# Nanobody replacements against a RelE/StbE family toxin

The target is a type II toxin-antitoxin system mRNA interferase toxin of the RelE/StbE family, from Desulfuromonadia.

Target sequence: MAWKVEISNIAERQIRKLDRPIQKRILDWLDDRIDGCKDPRHFGEPLKGDRAGLWRYRIGPYRILCELQDGRLVVLALNVGHRREIYSRKIKK

Starting nanobody, numbered sequentially along the chain: QVQLQESGGGLVMTGGSLRLSCAVSGRTSLLKIVAWFRQAPGKEREFVSGMDWNSGSTYSADSVKDRFTISRDKTKNTVYLQMNSLKPEDTAVYYCAADRMADTSLIYLPDGYEYWGQGTQVTVSS

Here is the predicted structure of the unmutated complex.
Amino acid sequence: MAWKVEISNIAERQIRKLDRPIQKRILDWLDDRIDGCKDPRHFGEPLKGDRAGLWRYRIGPYRILCELQDGRLVVLALNVGHRREIYSRKIKK
Amino acid sequence: QVQLQESGGGLVMTGGSLRLSCAVSGRTSLLKIVAWFRQAPGKEREFVSGMDWNSGSTYSADSVKDRFTISRDKTKNTVYLQMNSLKPEDTAVYYCAADRMADTSLIYLPDGYEYWGQGTQVTVSS
């Protein structure tokens, strides 16, 4: 069973804002590691707290927040960004 | 991680037709756009026609839009360029190009494309 990678509209816009070499690095990582893999959980870590149920991948200083959709065998990238920026968009209390 | 291979070029008389093929292989899950460019001797590469991989929307340069049609076969990951009513000024090397993040507002710019084929020669004789 092989998983596929998909990129949300939000993640797509976030990637497009990055310099082209960084876009290539992120996209190559997803293509090489996640697309076609048997177990996408192997390459990442589950998130905790208010993001429980999501997974995170690390590519240098960049992070990809994903939803793993077992029923479709799809890793859906929801957010992509620098490790400091990707968490700053949550609503604060 | 994406390989592009053009075929179908050749010599054709003015007014004739050719169909170019671009076989797209490798890791295609993240592709956003595939396009044809051409380069005549001594000139820069110019946009011919392109297709949004997901929506199927097509775009063509004004100089070819009523003569050339881009299409694809989803089952074979192959993109075609049907060229009708060919003219000597269509003589060029035709390149297939693809990108995973191409902005459709900049579809005509060669610098926006990460992957390129080796090209296929089209020669239109009078």

All structures and binding outcomes here are computed predictions, not measurements.

## The CDR1 edge and the CDR3 loop

The first design makes the replacement Ser29Trp in the binder's CDR1, where the serine hydrogen-bonds to Asp35 in a target loop. With Ser29Trp, the binder is predicted to hold the target less tightly. No reliable pose emerges, so any reason is a guess: the large, rigid indole may fit this polar spot poorly. The starting sequence remains the parent, meaning the best design so far, on which the next is built.

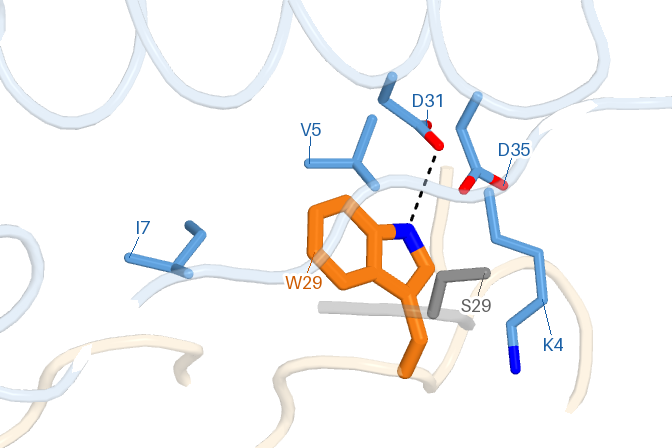
Ser29Trp near the target's Lys4, Val5, Ile7, Asp31 and Asp35, with the old side chain gray, the new one orange and target residues blue. Throughout, dashed lines are the polar contacts of just the one model drawn; only those that persist from model to model count as bonds in the text.

Next come two CDR3 replacements, Asp103Asn and Asp111Ser. Asp103 only grazes the target's Arg16, and Asp111 has no lasting contact. The predicted effect is stronger binding, and this design becomes the parent. Asn103 still grazes Arg16 and Ser111 finds no steady partner, so the contacts don't explain the gain. Shedding two negative charges may matter, but neither replacement can be credited separately.

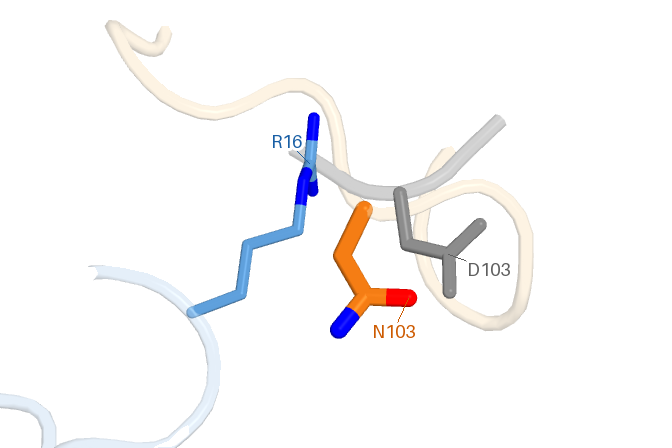
Asp103Asn beside the target's Arg16.

Arg100Lys alters a CDR3 residue that packs against the target's Leu27 and forms salt bridges with Asp28 and Asp31, close to the like charge of Lys24. Computed against the parent, the outcome is negative for binding, and arginine stays. Lysine keeps the packing and both bridges, while the binder's Glu114 moves its salt bridge from the target's Lys24 to Arg20. Arginine's broad guanidinium group probably spans two carboxylates better than a single amino group can.

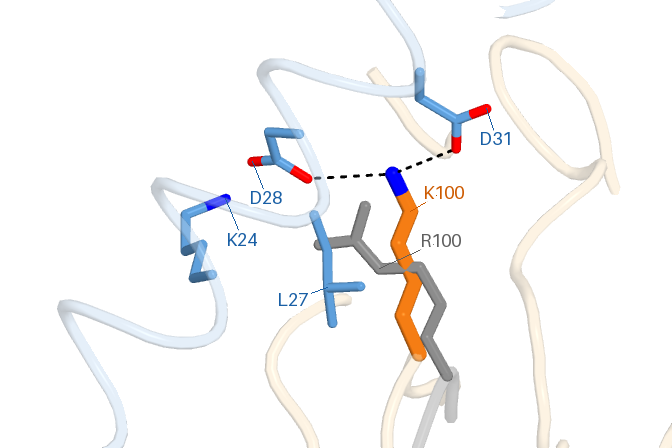
Arg100Lys among the target's Lys24, Leu27, Asp28 and Asp31.

Next door is Met101Val. The methionine lies against the target's Ile15, Arg16 and Leu27, and its backbone hydrogen-bonds to Arg16. With valine, the modelled binder grips more tightly, and the replacement is carried forward.

Val101 packs against the target's Arg16 and Gln23. Around it, the binder's Arg100 gains a hydrogen bond to the backbone of target Leu27, and Asn103 gains one to Gln23. The binder's Lys32 trades its salt bridge with target Glu12 for packing. A short, branched side chain plausibly lets the loop settle against the helices, which could outweigh the methionine's lost contacts.

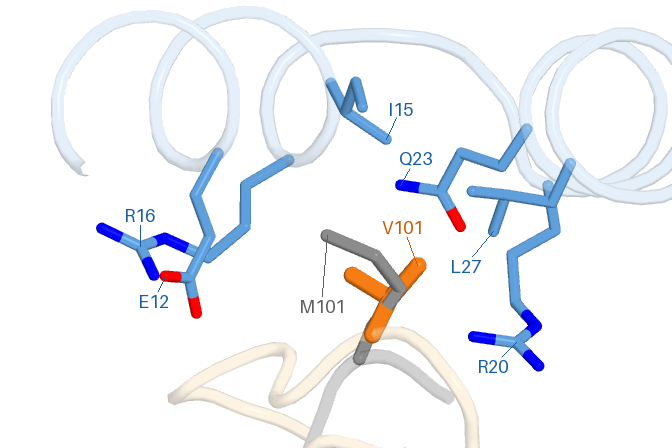
Met101Val with the target's Glu12, Ile15, Arg16, Arg20, Gln23 and Leu27.

The following design pairs Ser29Gln with Ala102Trp. The serine has its hydrogen bond to the target's Asp35, while the CDR3 alanine just brushes Arg16. The expected effect is that binding gets stronger, and both replacements join the parent.

Gln29 packs against the target's Lys4 and Asp35 and hydrogen-bonds to the backbone of Val5, in a strand. Trp102 still only brushes Arg16. Glutamine's reach and flexible amide offer the more visible explanation, but the tryptophan may contribute too.

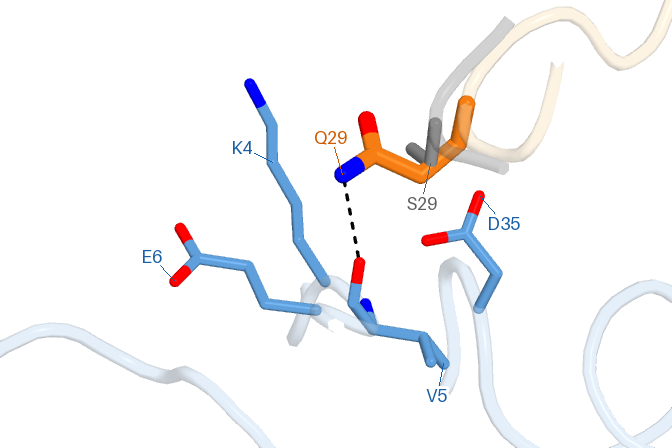
Ser29Gln beside the target's Lys4, Val5, Glu6 and Asp35.

## The binder's Leu30 and CDR3 positions 99 to 106

Leu30Arg and Asp99Gly change both loops at once. The binder's Leu30 rests on the target's Val5, Ile7 and Asp31, and Asp99 forms a salt bridge with Arg20. The computed outcome is strongly negative for binding, so the parent stands. The model finds no convincing pose. Putting a charge on a largely hydrophobic patch and deleting a salt bridge could each do damage, and this pair cannot separate them.

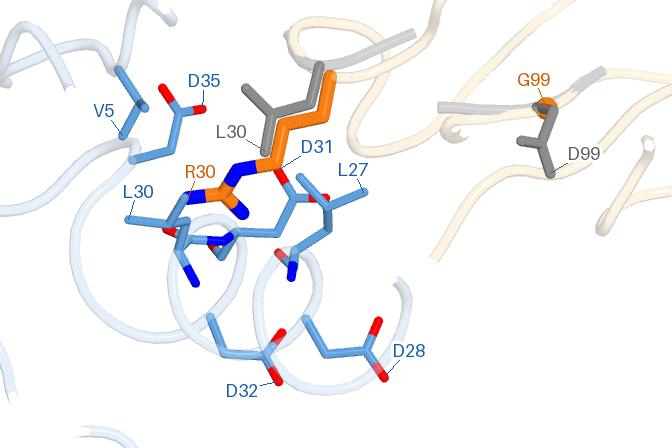
The Leu30Arg and Asp99Gly variant laid onto the parent's pose, near the target's Val5, Leu27, Asp28, Asp31 and Asp35.

Trp102Gln comes together with Asn103Leu. The tryptophan skims the target's Arg16, and the asparagine hydrogen-bonds to Gln23. With these replacements, the binder is predicted to bind far less tightly, and neither is kept. Gln102 also skims Arg16, while Leu103 packs against Arg20. Leucine's side chain cannot hydrogen-bond to Gln23, a plausible cost, although losing the tryptophan may count as well.

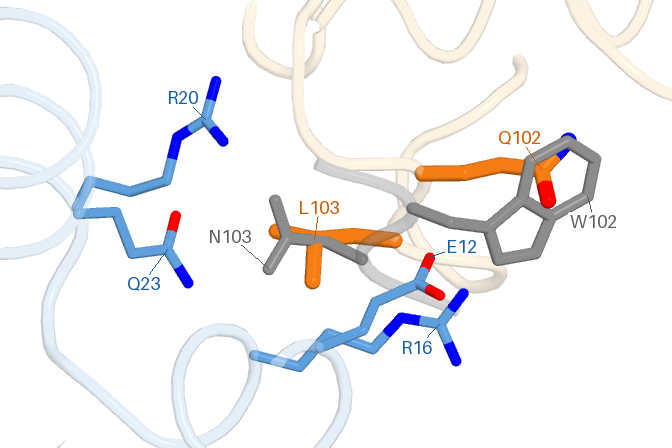
Trp102Gln and Asn103Leu with the target's Glu12, Arg16, Arg20 and Gln23.

Arg100Ser shortens the residue that bridges the target's Asp28 and Asp31 and holds Leu27 by both packing and a backbone hydrogen bond. The predicted effect is much weaker binding, with no dependable pose, and the design is dropped. Serine has neither the length nor the charge for those contacts. Together with the smaller loss for lysine, this suggests that positive charge matters here and that arginine's shape adds to it.

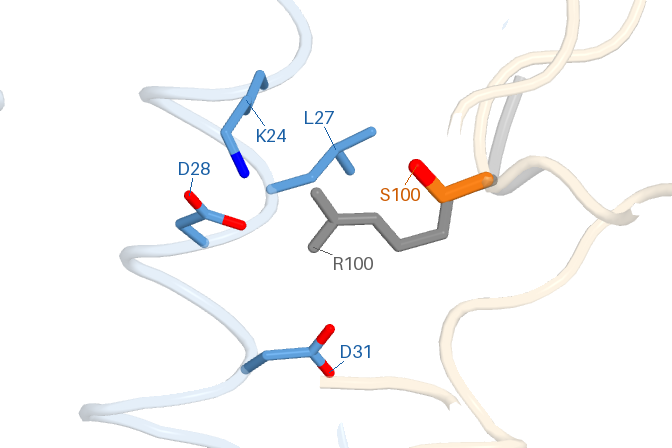
Arg100Ser laid onto the parent's pose, with the target's Lys24, Leu27, Asp28 and Asp31.

Leu106Ile swaps one isomer for another at a CDR3 position in only glancing contact with the target's Arg20. Computed against the parent, binding falls, so leucine stays. Ile106 has no steady target contact, and the hydrogen bond from binder Asn103 to target Gln23 disappears. Branching closer to the backbone may shift the loop, which would let a nearly noncontacting residue affect the interface.

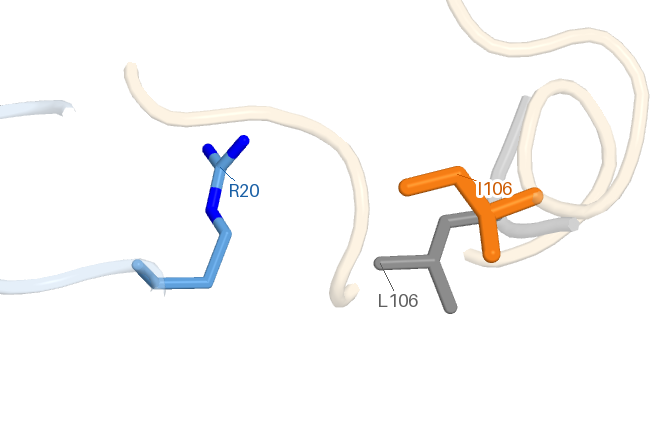
Leu106Ile near the target's Arg20.

## The target's Arg20 and the other charged contacts

Asp99Asn and Gly112Glu in effect move a negative charge along CDR3. Asp99 is the salt-bridge partner of the target's Arg20, which Gly112 scarcely reaches. With this pair, modelled binding is far weaker, and the parent is unchanged.

Asn99 loses steady contact. Glu112 takes over the bridge, and the backbone of binder Ser111 also hydrogen-bonds to Arg20, but Val101 and Asn103 both let go of the target's Gln23. Pairing with Arg20 from another position seems a poor substitute, perhaps because the loop has to rearrange.

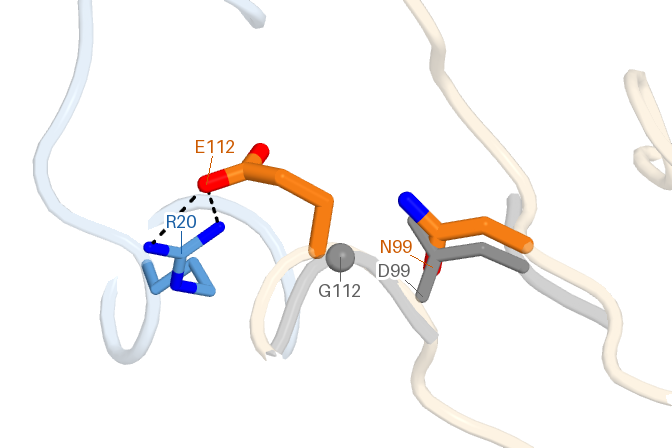
Asp99Asn and Gly112Glu around the target's Arg20.

Gln29Arg is combined with Trp102Leu. The glutamine packs on the target's Lys4 and Asp35 and bonds to the Val5 backbone, while the tryptophan lightly touches Arg16. The expected effect is weaker binding, and both are set aside.

Arg29 gains a salt bridge to Asp35 and packs on Lys4 and Val5, but lacks the backbone hydrogen bond and brings its charge close to that of Lys4. Leu102 hardly touches Arg16. A neutral amide may better suit a site flanked by opposite charges, though the change at 102 could share the blame.

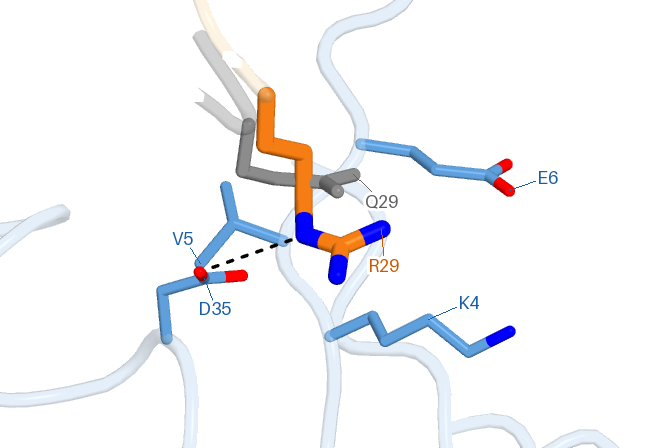
Gln29Arg beside the target's Lys4, Val5, Glu6 and Asp35.

Arg100Lys returns, now with Tyr113Asp. The arginine engages the target's Leu27, Asp28 and Asp31, whereas the CDR3 tyrosine is at the fringe of Arg20. The computed outcome is heavily negative for binding, no trustworthy pose results, and the parent stays. Lysine alone cost less in an earlier parent, so Asp113 may add to the harm, possibly by removing a ring that supports the loop.

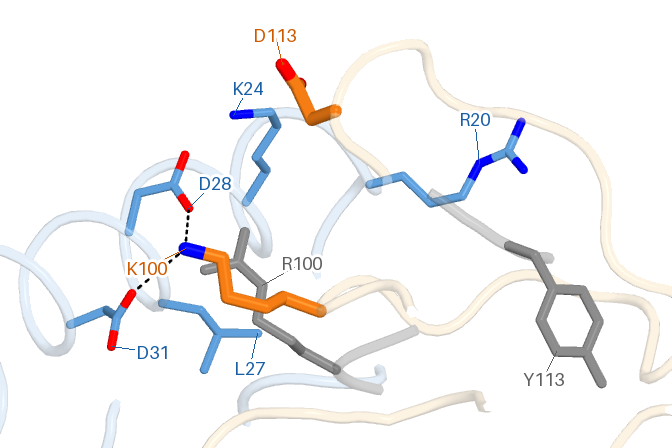
Arg100Lys and Tyr113Asp with the target's Arg20, Lys24, Leu27, Asp28 and Asp31.

Asp99Lys and Tyr113Ile replace the binder's salt-bridge partner for the target's Arg20 and the ring that brushes the same arginine. With both, the binder is predicted to hold on much less tightly, and the design is discarded. Its placement on the target is uncertain. Lysine would turn an attraction to Arg20 into a repulsion, an obvious suspect, but the isoleucine's share is unknown.

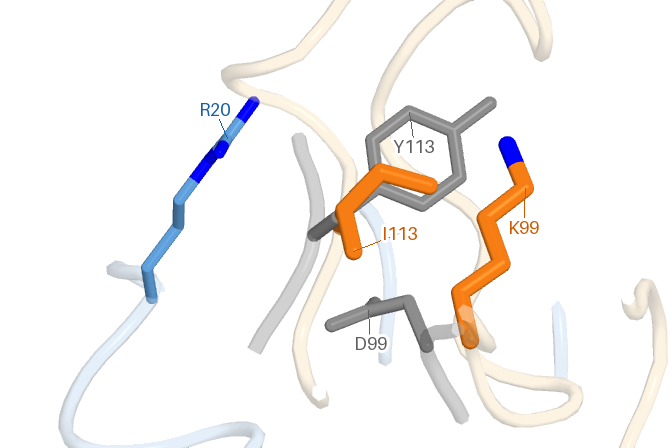
Asp99Lys and Tyr113Ile near the target's Arg20.

Ser111Gln and Gly112Glu alter neighbouring CDR3 residues, each of which only grazes the target's Arg20 in this parent. The predicted effect is far weaker binding, so neither is kept. Gln111 has no lasting contact, Glu112 hydrogen-bonds to Arg20 through its backbone, and binder Asn103 loses target Gln23.

Both designs containing Glu112 fare badly, even this one, which retains Asp99. Glycine may permit a backbone shape the loop needs, although it is never replaced alone.

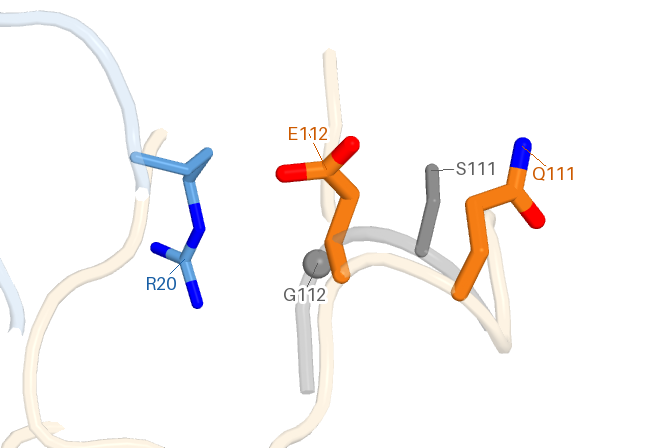
Ser111Gln and Gly112Glu near the target's Arg20.

## The target's strand and the Arg16 and Arg20 face

Leu30His is paired with Trp102Asn. The binder's leucine covers the target's Val5, Ile7 and Asp31, and the tryptophan skirts Arg16. Computed against the parent, binding drops sharply, and the pair is rejected.

His30 hydrogen-bonds to Asp31 and the Val5 backbone, and the backbone of Asn102 bonds to Arg16. The binder's Gln29 gives up its packing and its own bond to Val5, hydrogen-bonding to Asp35 instead. The new polar contacts probably fail to repay the lost hydrophobic packing, though the missing tryptophan again clouds the picture.

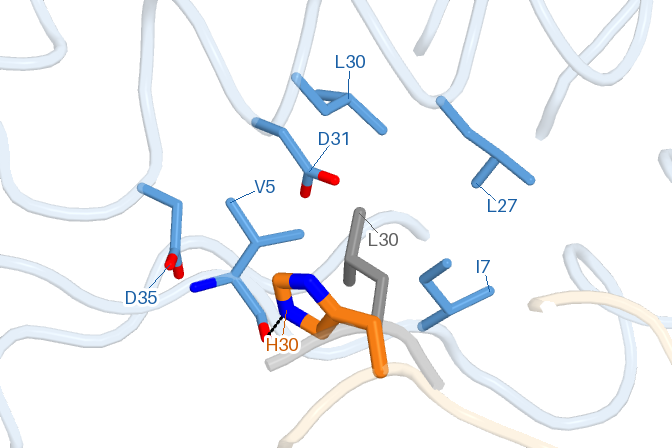
Leu30His in the binder, with the target's Val5, Ile7, Leu27, Leu30, Asp31 and Asp35.

Asp99Glu lengthens the binder's partner for the target's Arg20 by one methylene. With glutamate, the modelled binder binds less tightly, so aspartate stays. The salt bridge survives, and binder Leu30 and Asn103 pick up packing on target Leu27 and Arg16, respectively. However, Arg100 loses its hydrogen bond to the Leu27 backbone, and Asn103 loses its bond to Gln23. The longer acid apparently reaches Arg20 at the price of nudging CDR3 out of place.

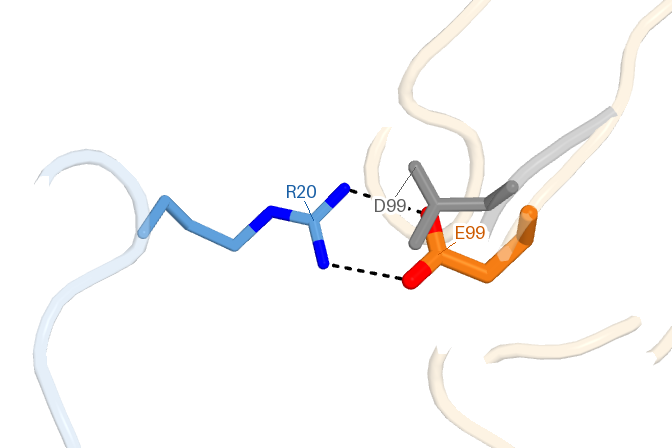
Asp99Glu facing the target's Arg20.

Ser111Met and Tyr113Phe change two binder residues at the margin of the target's Arg20. The predicted effect is that binding gets neither stronger nor weaker, and the parent is retained. Both new side chains still only graze Arg20, while the binder's Trp102 now packs against target Arg16. Position 111 seems to have room for methionine, and the tyrosine hydroxyl looks dispensable when the ring remains.

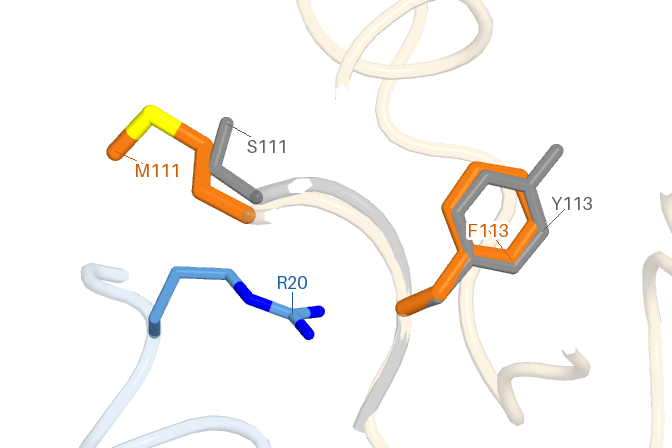
Ser111Met and Tyr113Phe near the target's Arg20.

## What the target wants from a binder

The best design overall carries Ser29Gln, Met101Val, Ala102Trp, Asp103Asn and Asp111Ser. It is predicted to bind far better than the starting nanobody, and its interface is modelled with confidence.

Its sequence: QVQLQESGGGLVMTGGSLRLSCAVSGRTQLLKIVAWFRQAPGKEREFVSGMDWNSGSTYSADSVKDRFTISRDKTKNTVYLQMNSLKPEDTAVYYCAADRVWNTSLIYLPSGYEYWGQGTQVTVSS

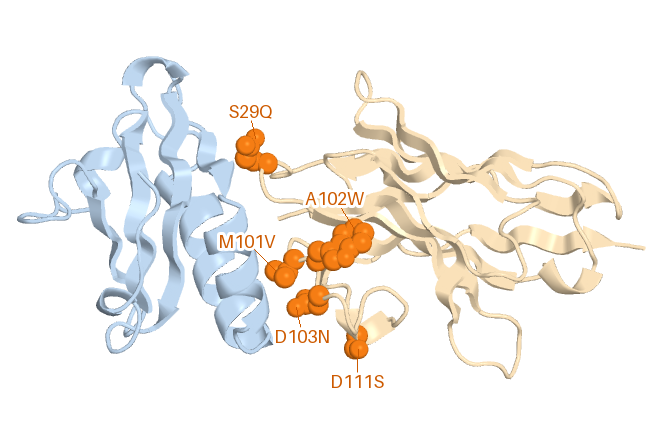
The whole final complex, with the target pale blue, the binder pale orange and side chains that differ from the start as orange spheres.

On the target's helices, the predictions favor arginine at binder position 100 for Leu27, Asp28 and Asp31, and the short acid aspartate at 99 for Arg20. They prefer compact valine at 101 against Arg16 and Gln23, with asparagine at 103 hydrogen-bonding to Gln23. Several designs with weaker predicted binding lose that bond, so it may be a useful sign of a well-seated loop.

Along the target's strand, they favor neutral, polar glutamine at 29 and hydrophobic leucine at 30, though both readings rest on paired replacements. The binder's Arg27, Lys32 and Glu114 also make contacts, with target Asp31 and Asp35, Glu12 and Lys24 respectively, but are never varied.

The predictions also favor keeping Leu106 and, more tentatively, Trp102, Gly112 and an aromatic ring at 113, little as these touch the target. They argue against tryptophan at 29, shortening Arg100, altering Asp99, and adding salt bridges or hydrogen bonds that displace the contacts already holding the loops in place.